A nanobody against a cyclophilin TM1367-like protein from Nitrososphaerota

The nanobody covered a mixed patch of this cyclophilin TM1367-like domain-containing protein. The patch combined two tryptophans on strands, a tyrosine on a loop, a short proline-rich helical turn and a loop carrying two arginines. Every structure and outcome below was computed from models of the complex, and none was measured.

Target sequence: MAGFPCTASESAMSAPVRLPVKVWVEGVGDYEAELIKFFAPATVTELARLLPIEGMAGLWDYAVYVETRVARGAEKPTDNVEPGDIVFWPPAGAIGFVFKKAKPYAQTVKVGRLYGDPAALAKTRAGARVRILKR

Starting nanobody: QVQLQESGGGSVQAGGSLRLSCVASGSTSSILSMDWYRQAPGKQRELVAGIRSSGITNYGDFVKGRFTISRDNAKNTVYLQMDSLKPEDTAVYYCAAVYWTSSGRLKPYWGHGTQVTVSS

Here is the predicted structure of the unmutated complex.
Amino acid sequence: MAGFPCTASESAMSAPVRLPVKVWVEGVGDYEAELIKFFAPATVTELARLLPIEGMAGLWDYAVYVETRVARGAEKPTDNVEPGDIVFWPPAGAIGFVFKKAKPYAQTVKVGRLYGDPAALAKTRAGARVRILKR
Amino acid sequence: QVQLQESGGGSVQAGGSLRLSCVASGSTSSILSMDWYRQAPGKQRELVAGIRSSGITNYGDFVKGRFTISRDNAKNTVYLQMDSLKPEDTAVYYCAAVYWTSSGRLKPYWGHGTQVTVSS
Repeated sequence: MAGFPCTASESAMSAPVRLPVKVWVEGVGDYEAELIKFFAPATVTELARLLPIEGMAGLWDYAVYVETRVARGAEKPTDNVEPGDIVFWPPAGAIGFVFKKAKPYAQTVKVGRLYGDPAALAKTRAGARVRILKR
Repeated sequence: QVQLQESGGGSVQAGGSLRLSCVASGSTSSILSMDWYRQAPGKQRELVAGIRSSGITNYGDFVKGRFTISRDNAKNTVYLQMDSLKPEDTAVYYCAAVYWTSSGRLKPYWGHGTQVTVSS
């Protein structure tokens, strides 16, 4: 007798358009944030499926990022980022937290927003722990 | 630190195939990913395909199964097999390597690019 499994379609319909998350960065603090499905539906859905995401900070001159195993290319890419953007960067499969306005050297994917004072992320040390948790 | 050399570009008719190669030399042990980008005049470089050191691959949506990235670790070479080529695939194709510096910072390196021209 076949059961009643949750389908990929049903999972997508049950996922919120804006998913509240908490971002903690060692040595910096906590941030309220959201993953925003409309920015990049498939990319955000895959990132949300991996929560909680934990890892070590990699540094860019405008962002702090954490590698993930998400294997997506550049869905709805942008050529500009601003403080408070949460982005996905395909070469590393990385989720990034932008603290400085920049034009990334290659296409980047907006996936959410970080609230509060993103400028404080500039003091993040390479290898600092980062956690991204569903609220 | 890392040097990249592309080859395999050229001119083909629509529907044809090309195989691009990118050979990495130098300090390759810290490479996080090797990627193919392309750039048409007046446009930002766009990701075509990437392969991570883990073996995970990714593709730009426009590829739609027409291109395949692969790696030969023994030769430090990454390949892009491009099939079913269209005139809109005309661009300069760049190999890129992204790696960790000794100070823990991410650093991208770019090849010189190879021209691909697809005529209708």

Residues are numbered sequentially along each chain, without an antibody numbering scheme. Each step altered the nanobody, starting from the best design so far, called the reference. Target residues are identified as such; all others are the nanobody's.

With N58→T, Y59→F and P108→A, the predicted interface was far better than that of the starting design, and this variant became the reference. In CDR2, T58 still lay against target R72, and F59 still only grazed target G73. In CDR3, A108 kept contact with target Y105 but lost target W60. Elsewhere, R52 gained hydrogen bonds to the backbone of target P91 and A92, and L32 moved from target E67 and A92 to W89. A better overall seating may explain the gain, which could not be assigned to one substitution.

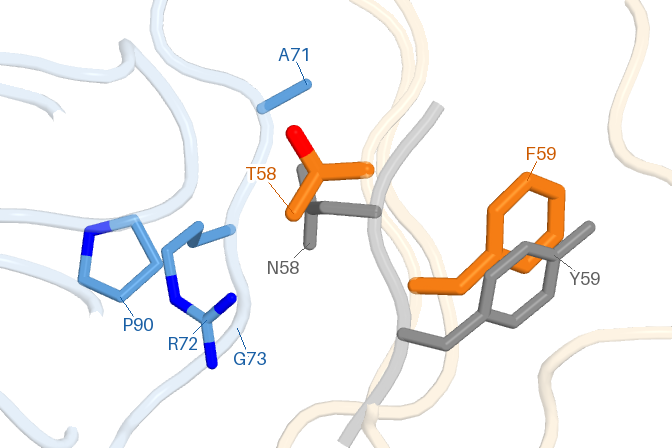
N58→T and Y59→F beside target A71, R72, G73 and P90, with old side chains in gray, new ones in orange and target residues in blue. The close-ups each come from a single predicted structure, whose polar contacts are dashed; the text follows the consensus of the predictions, so the two can differ.

The combination L32→I, I56→W and R105→P was classed as strongly affinity-reducing in the prediction. No reliable binding arrangement emerged. In the reference, L32 touched target W89, I56 touched target R69, and R105 formed a salt bridge with target D61. Proline cannot make that bridge and restricts the backbone, so it may have disturbed CDR3, although the other changes could also have contributed.

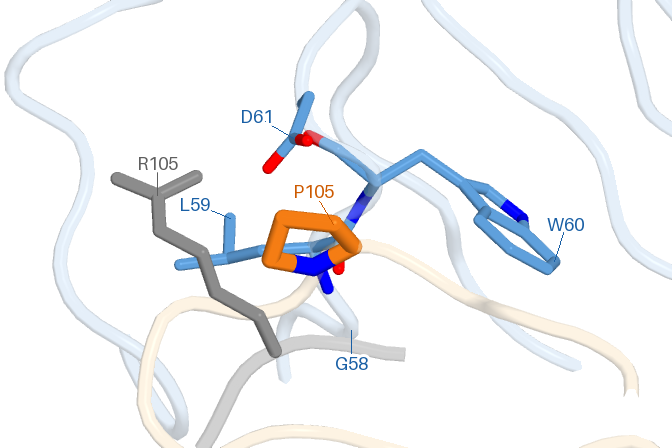
R105→P, overlaid on the reference pose, with target G58, L59, W60 and D61.

D35→F with F59→Q was expected to weaken the complex greatly. F35 in CDR1 touched target P91 as the aspartate had, and Q59 remained marginal. New polar contacts appeared, but L32 left target W89, V98 left target W60, and R52 lost its hydrogen bond to target P91. The bulky ring may have pushed its neighbours out of place.

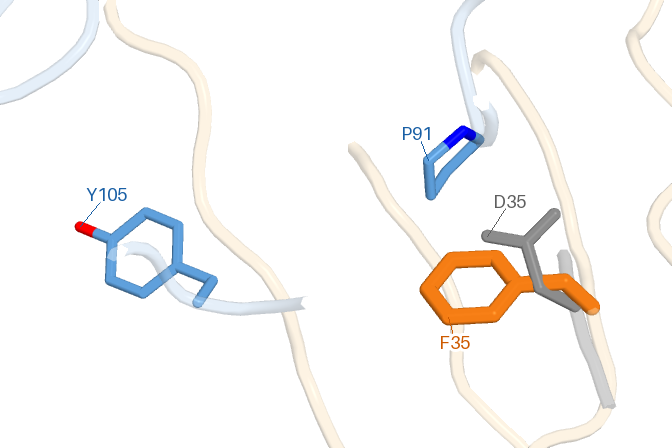
D35→F with target P91 and Y105.

When L32→F and L106→F were introduced, the modelled complex was tighter, and the pair was carried forward. F32 in CDR1 kept target W89 and also reached E67 and A92. F106 in CDR3 added target G58 to its contacts with L59, W60 and W89, preserving the backbone hydrogen bond to L59. R52 gained a salt bridge with target E67, and D35 a hydrogen bond to target Y105. The broader rings plausibly filled this aromatic surface better, though their shares were not separated.

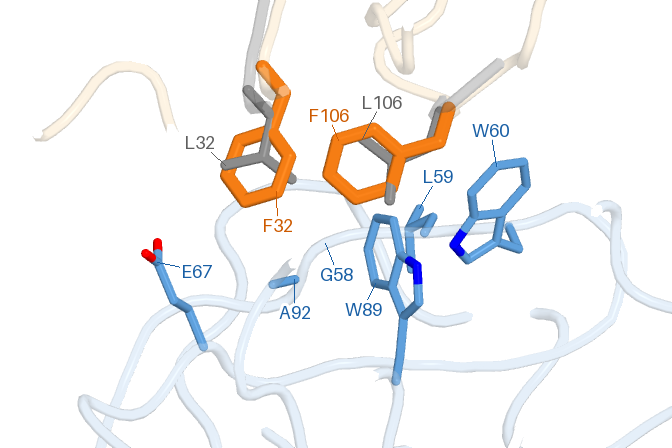
L106→F and L32→F among target G58, L59, W60, E67, W89 and A92.

The predicted interface for S54→Y with V98→I was far worse than that of the reference. The model could not place the nanobody with confidence. S54 in CDR2 had only brushed target E67, whereas V98 in CDR3 had nestled among target W60, W89 and Y105. Either enlargement might have caused crowding.

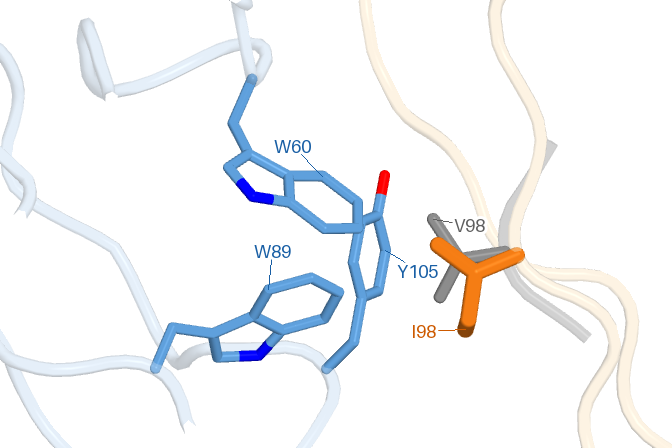
V98→I among target W60, W89 and Y105.

R52→E with T57→S was predicted to be strongly affinity-reducing. No dependable pose was found. R52 in CDR2 had paired with target E67 and hydrogen-bonded to the backbone of target T68, V70, P91 and A92. Glutamate cannot donate those bonds and would face a like charge, making it a likelier cause than the change at T57, which scarcely reached target A71.

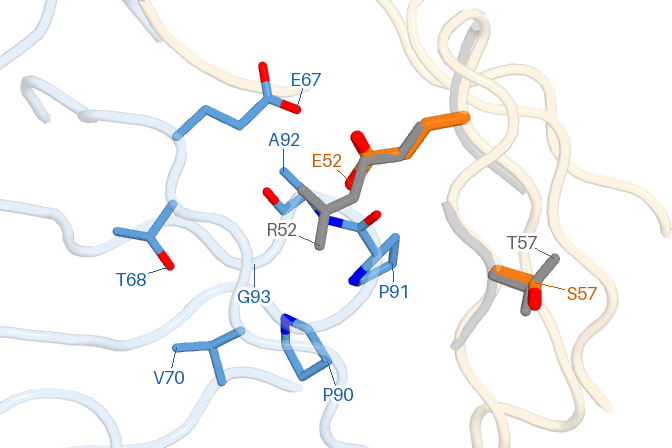
R52→E and T57→S, overlaid on the reference pose, with target E67, T68, V70, P91 and A92.

D35→E was expected to strengthen the complex, and it entered the reference. Glutamate retained the contact with target P91 and the hydrogen bond to target Y105, and now also packed against that tyrosine. The extra methylene probably added contact surface while keeping the carboxylate available for bonding.

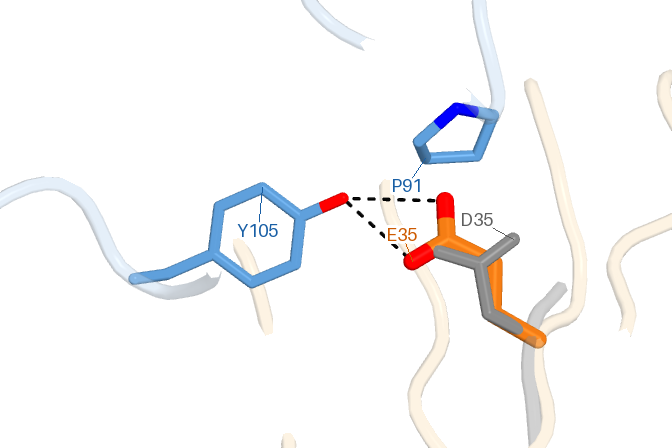
D35→E with target P91 and Y105.

With F32→I and F106→L, the modelled complex was weaker. I32 held only target W89, losing E67 and A92, while L106 lost target W89 but kept its backbone bond. The salt bridge from R52 to target E67 also disappeared, as did a backbone bond between F59 and target G73. The smaller side chains seemed to support the surrounding polar contacts less well.

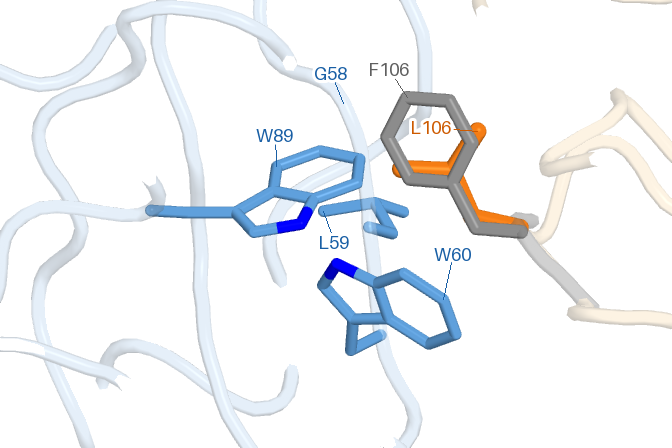
F106→L with target G58, L59, W60 and W89.

For F32→N, F59→Y and V98→F, the computed interface fell far below that of the reference. No convincing complex formed. Asparagine put a small polar group where a ring had lain on target W89, and F98 may have been too large for valine's place among the target's aromatic residues. Y59 merely restored the starting residue.

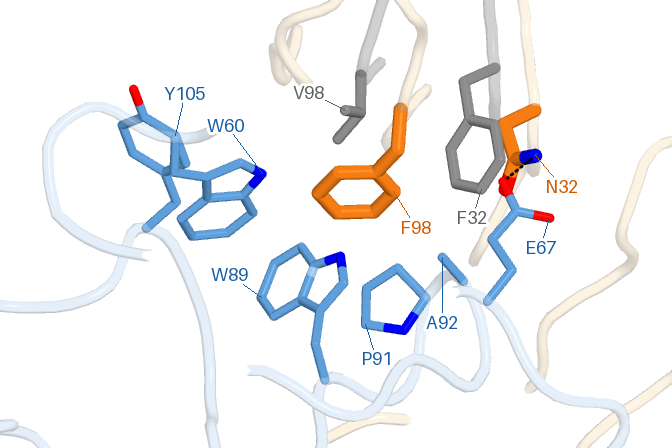
V98→F and F32→N with target W60, E67, W89, P91, A92 and Y105.

G104→R, F106→Q and K107→I together were classed as likely to reduce affinity sharply. The binding position became uncertain. G104 and K107 had made only glancing contacts, the first with target L59 and A126 and the second with target W60. Losing glycine's flexibility, or placing an amide against the target's tryptophans, might have unsettled CDR3.

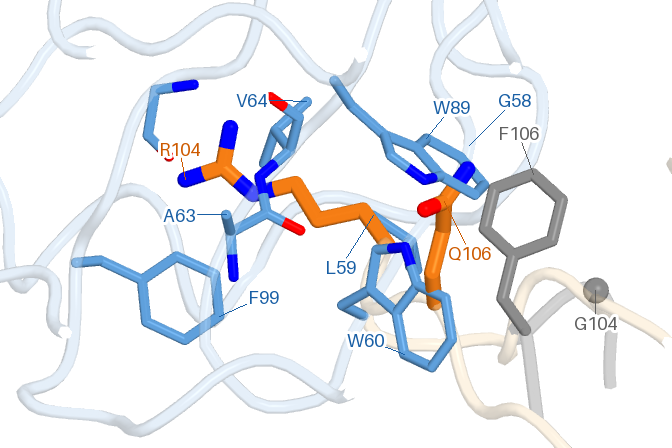
F106→Q and G104→R, overlaid on the reference pose, near target G58, L59, W60 and W89.

F106→G was expected to leave the complex about unchanged, and the reference kept phenylalanine. Glycine gave up the packing on target G58, L59, W60 and W89 but retained the backbone hydrogen bond to L59. F32 also lost target E67 and A92, and Y37 its hydrogen bond to target Y105. The contacts did not explain why so much loss was tolerated. The result suggested that the ring at 106 was dispensable, and that position 32 may have mattered more in the earlier paired changes.

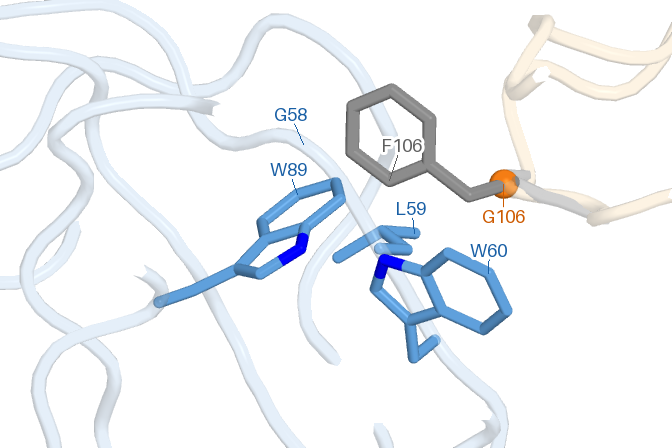
F106→G with target G58, L59, W60 and W89.

When F59→N was introduced, the predicted complex was about as tight as the reference, which stayed in place. The backbone hydrogen bond to target G73 faded to a slight touch. Neither that bond nor the ring appeared to contribute much.

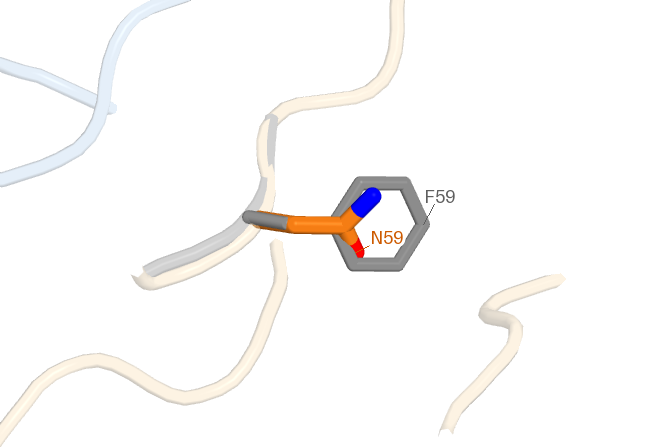
F59→N, with no target residue close enough to be drawn.

The interface for E35→L with V98→I was predicted to be far poorer than the reference's. L35 kept target P91 but lost both packing and hydrogen bonding with target Y105. I98 kept only W89 of the three target aromatics, and Y37 also lost its bond to target Y105. Disengagement from that tyrosine was a plausible cause.

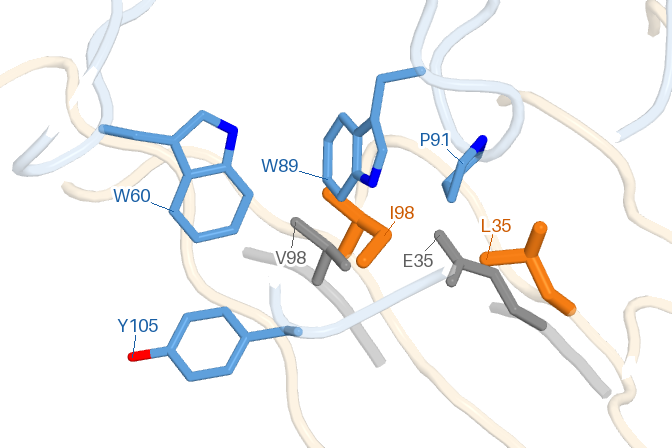
V98→I and E35→L with target W60, W89, P91 and Y105.

The set W100→L, S103→N and F106→R was predicted to be strongly affinity-reducing. The modelling settled on no trustworthy pose. W100 had rested on target G58, and S103 had just reached target A126. Since glycine was tolerated at 106, losing that ring seemed an insufficient explanation; the incoming charge or the loss of W100 may have mattered more.

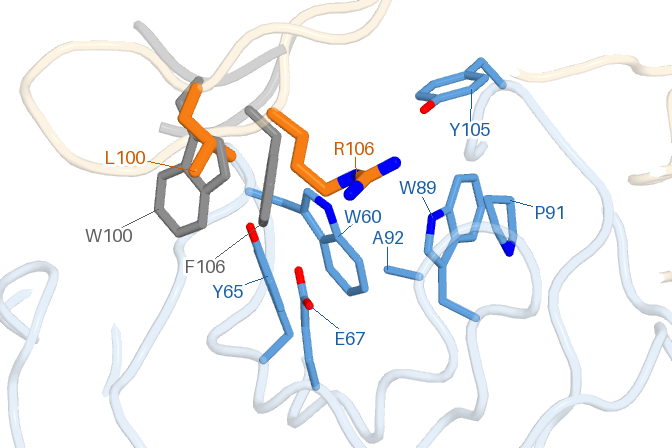
F106→R and W100→L with target W60, Y65, E67 and W89.

F32→S, E35→R and R105→K were expected to weaken the complex severely. The nanobody's placement was unreliable. Serine removed the ring lying on target W89, and arginine put a longer, oppositely charged side chain beside target P91 and Y105. Lysine could in principle still pair with target D61, so the CDR1 changes seemed the likelier causes.

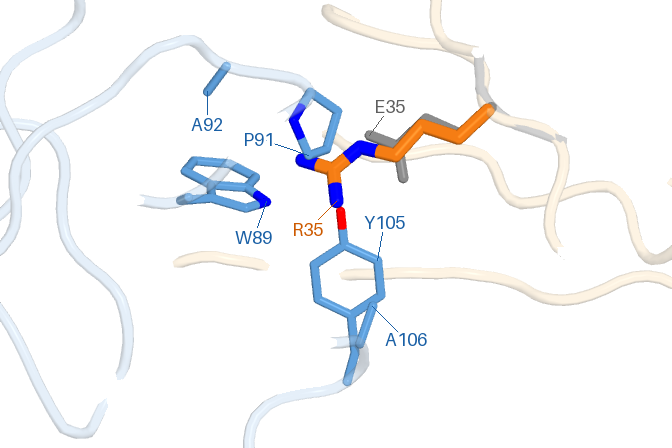
E35→R, overlaid on the reference pose, with target W89, P91, A92, Y105 and A106.

With V98→H and S103→I in place, the modelled complex was much weaker. H98 hydrogen-bonded to target Y105 but lost target W60, while E35 and Y37 both lost their bonds to that tyrosine. I103 remained peripheral, near target A126. Histidine appeared to gain one bond at the expense of the existing network.

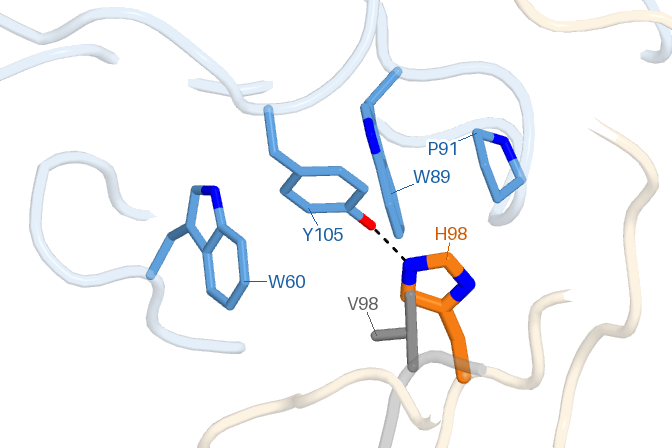
V98→H with target W60, W89, P91 and Y105.

The computed interface for F32→L, R52→Q and A108→V was far inferior to that of the reference. No pose could be assigned confidently. Leucine at 32 had allowed a pose in earlier designs. Glutamine lacks the charge and reach with which R52 held target E67 and the nearby backbone, making it the main suspect, though valine might also have crowded target Y105.

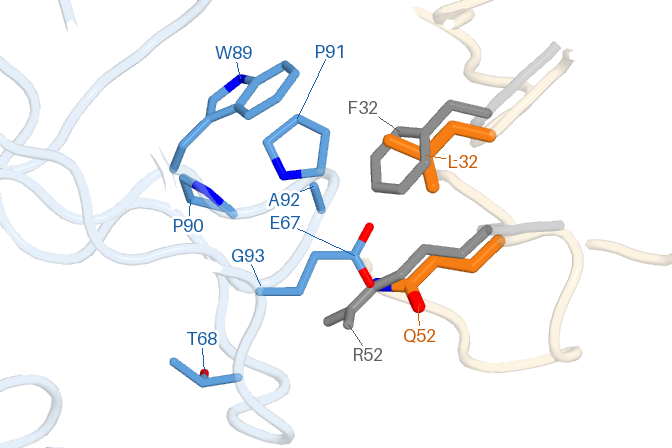
R52→Q and F32→L with target E67, T68, W89, P91 and A92.

E35→V, S54→A and R105→L were classed as strongly affinity-reducing in the model. V35 touched target P91 but no longer Y105, and A54 made no consistent contact. L105 packed on target L59 and W60 but gave up the salt bridge with target D61. F32 also lost target E67 and W89, and Y37 its bond to target Y105. The added greasy contact apparently could not offset these losses.

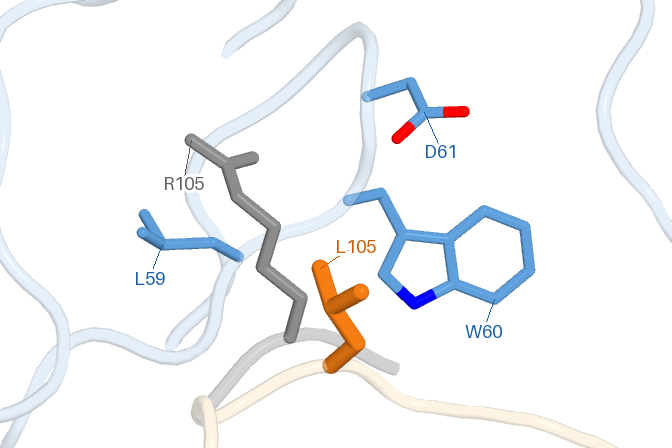
R105→L with target L59, W60 and D61.

The best design overall was the reference reached with D35→E, carrying L32→F, D35→E, N58→T, Y59→F, L106→F and P108→A. Its interface was modelled with confidence and predicted to be far better than the starting one.

Final nanobody: QVQLQESGGGSVQAGGSLRLSCVASGSTSSIFSMEWYRQAPGKQRELVAGIRSSGITTFGDFVKGRFTISRDNAKNTVYLQMDSLKPEDTAVYYCAAVYWTSSGRFKAYWGHGTQVTVSS

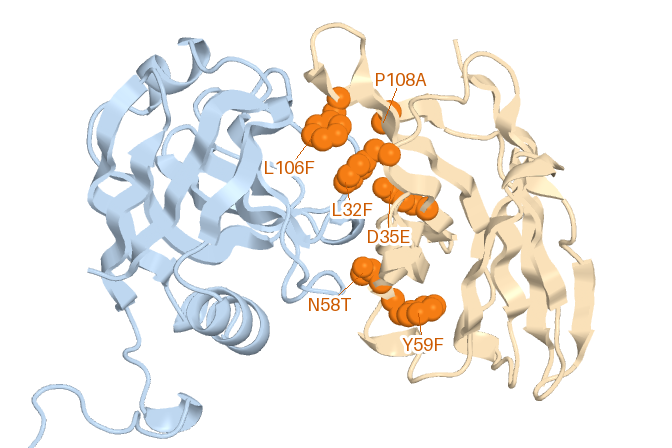
The whole final complex, with the target in pale blue, the nanobody in pale orange and side chains that differ from the start as orange spheres.

Against this target, the predictions favored compact packing on its aromatic residues, surrounded by well-placed polar groups. They favored glutamate at 35, hydrogen-bonding to target Y105 alongside Y37, and arginine at 52, engaging target E67 and the adjacent backbone. Valine suited position 98 among target W60, W89 and Y105, and phenylalanine suited 32 over target W89 and A92. The best design also kept W100 on target G58, A108 on target Y105, and salt bridges from R105 to target D61 and from the nanobody's own D61 to target R72. Position 106 tolerated glycine with its backbone bond to target L59 intact, and 59 tolerated asparagine.

The predictions disfavored designs that replaced R52 or R105, enlarged V98, put a hydrophobic or positive residue at 35, or put a small polar one at 32. These warnings all came from combined substitutions, so they were less certain than the preference for glutamate over aspartate at 35, which was tested alone.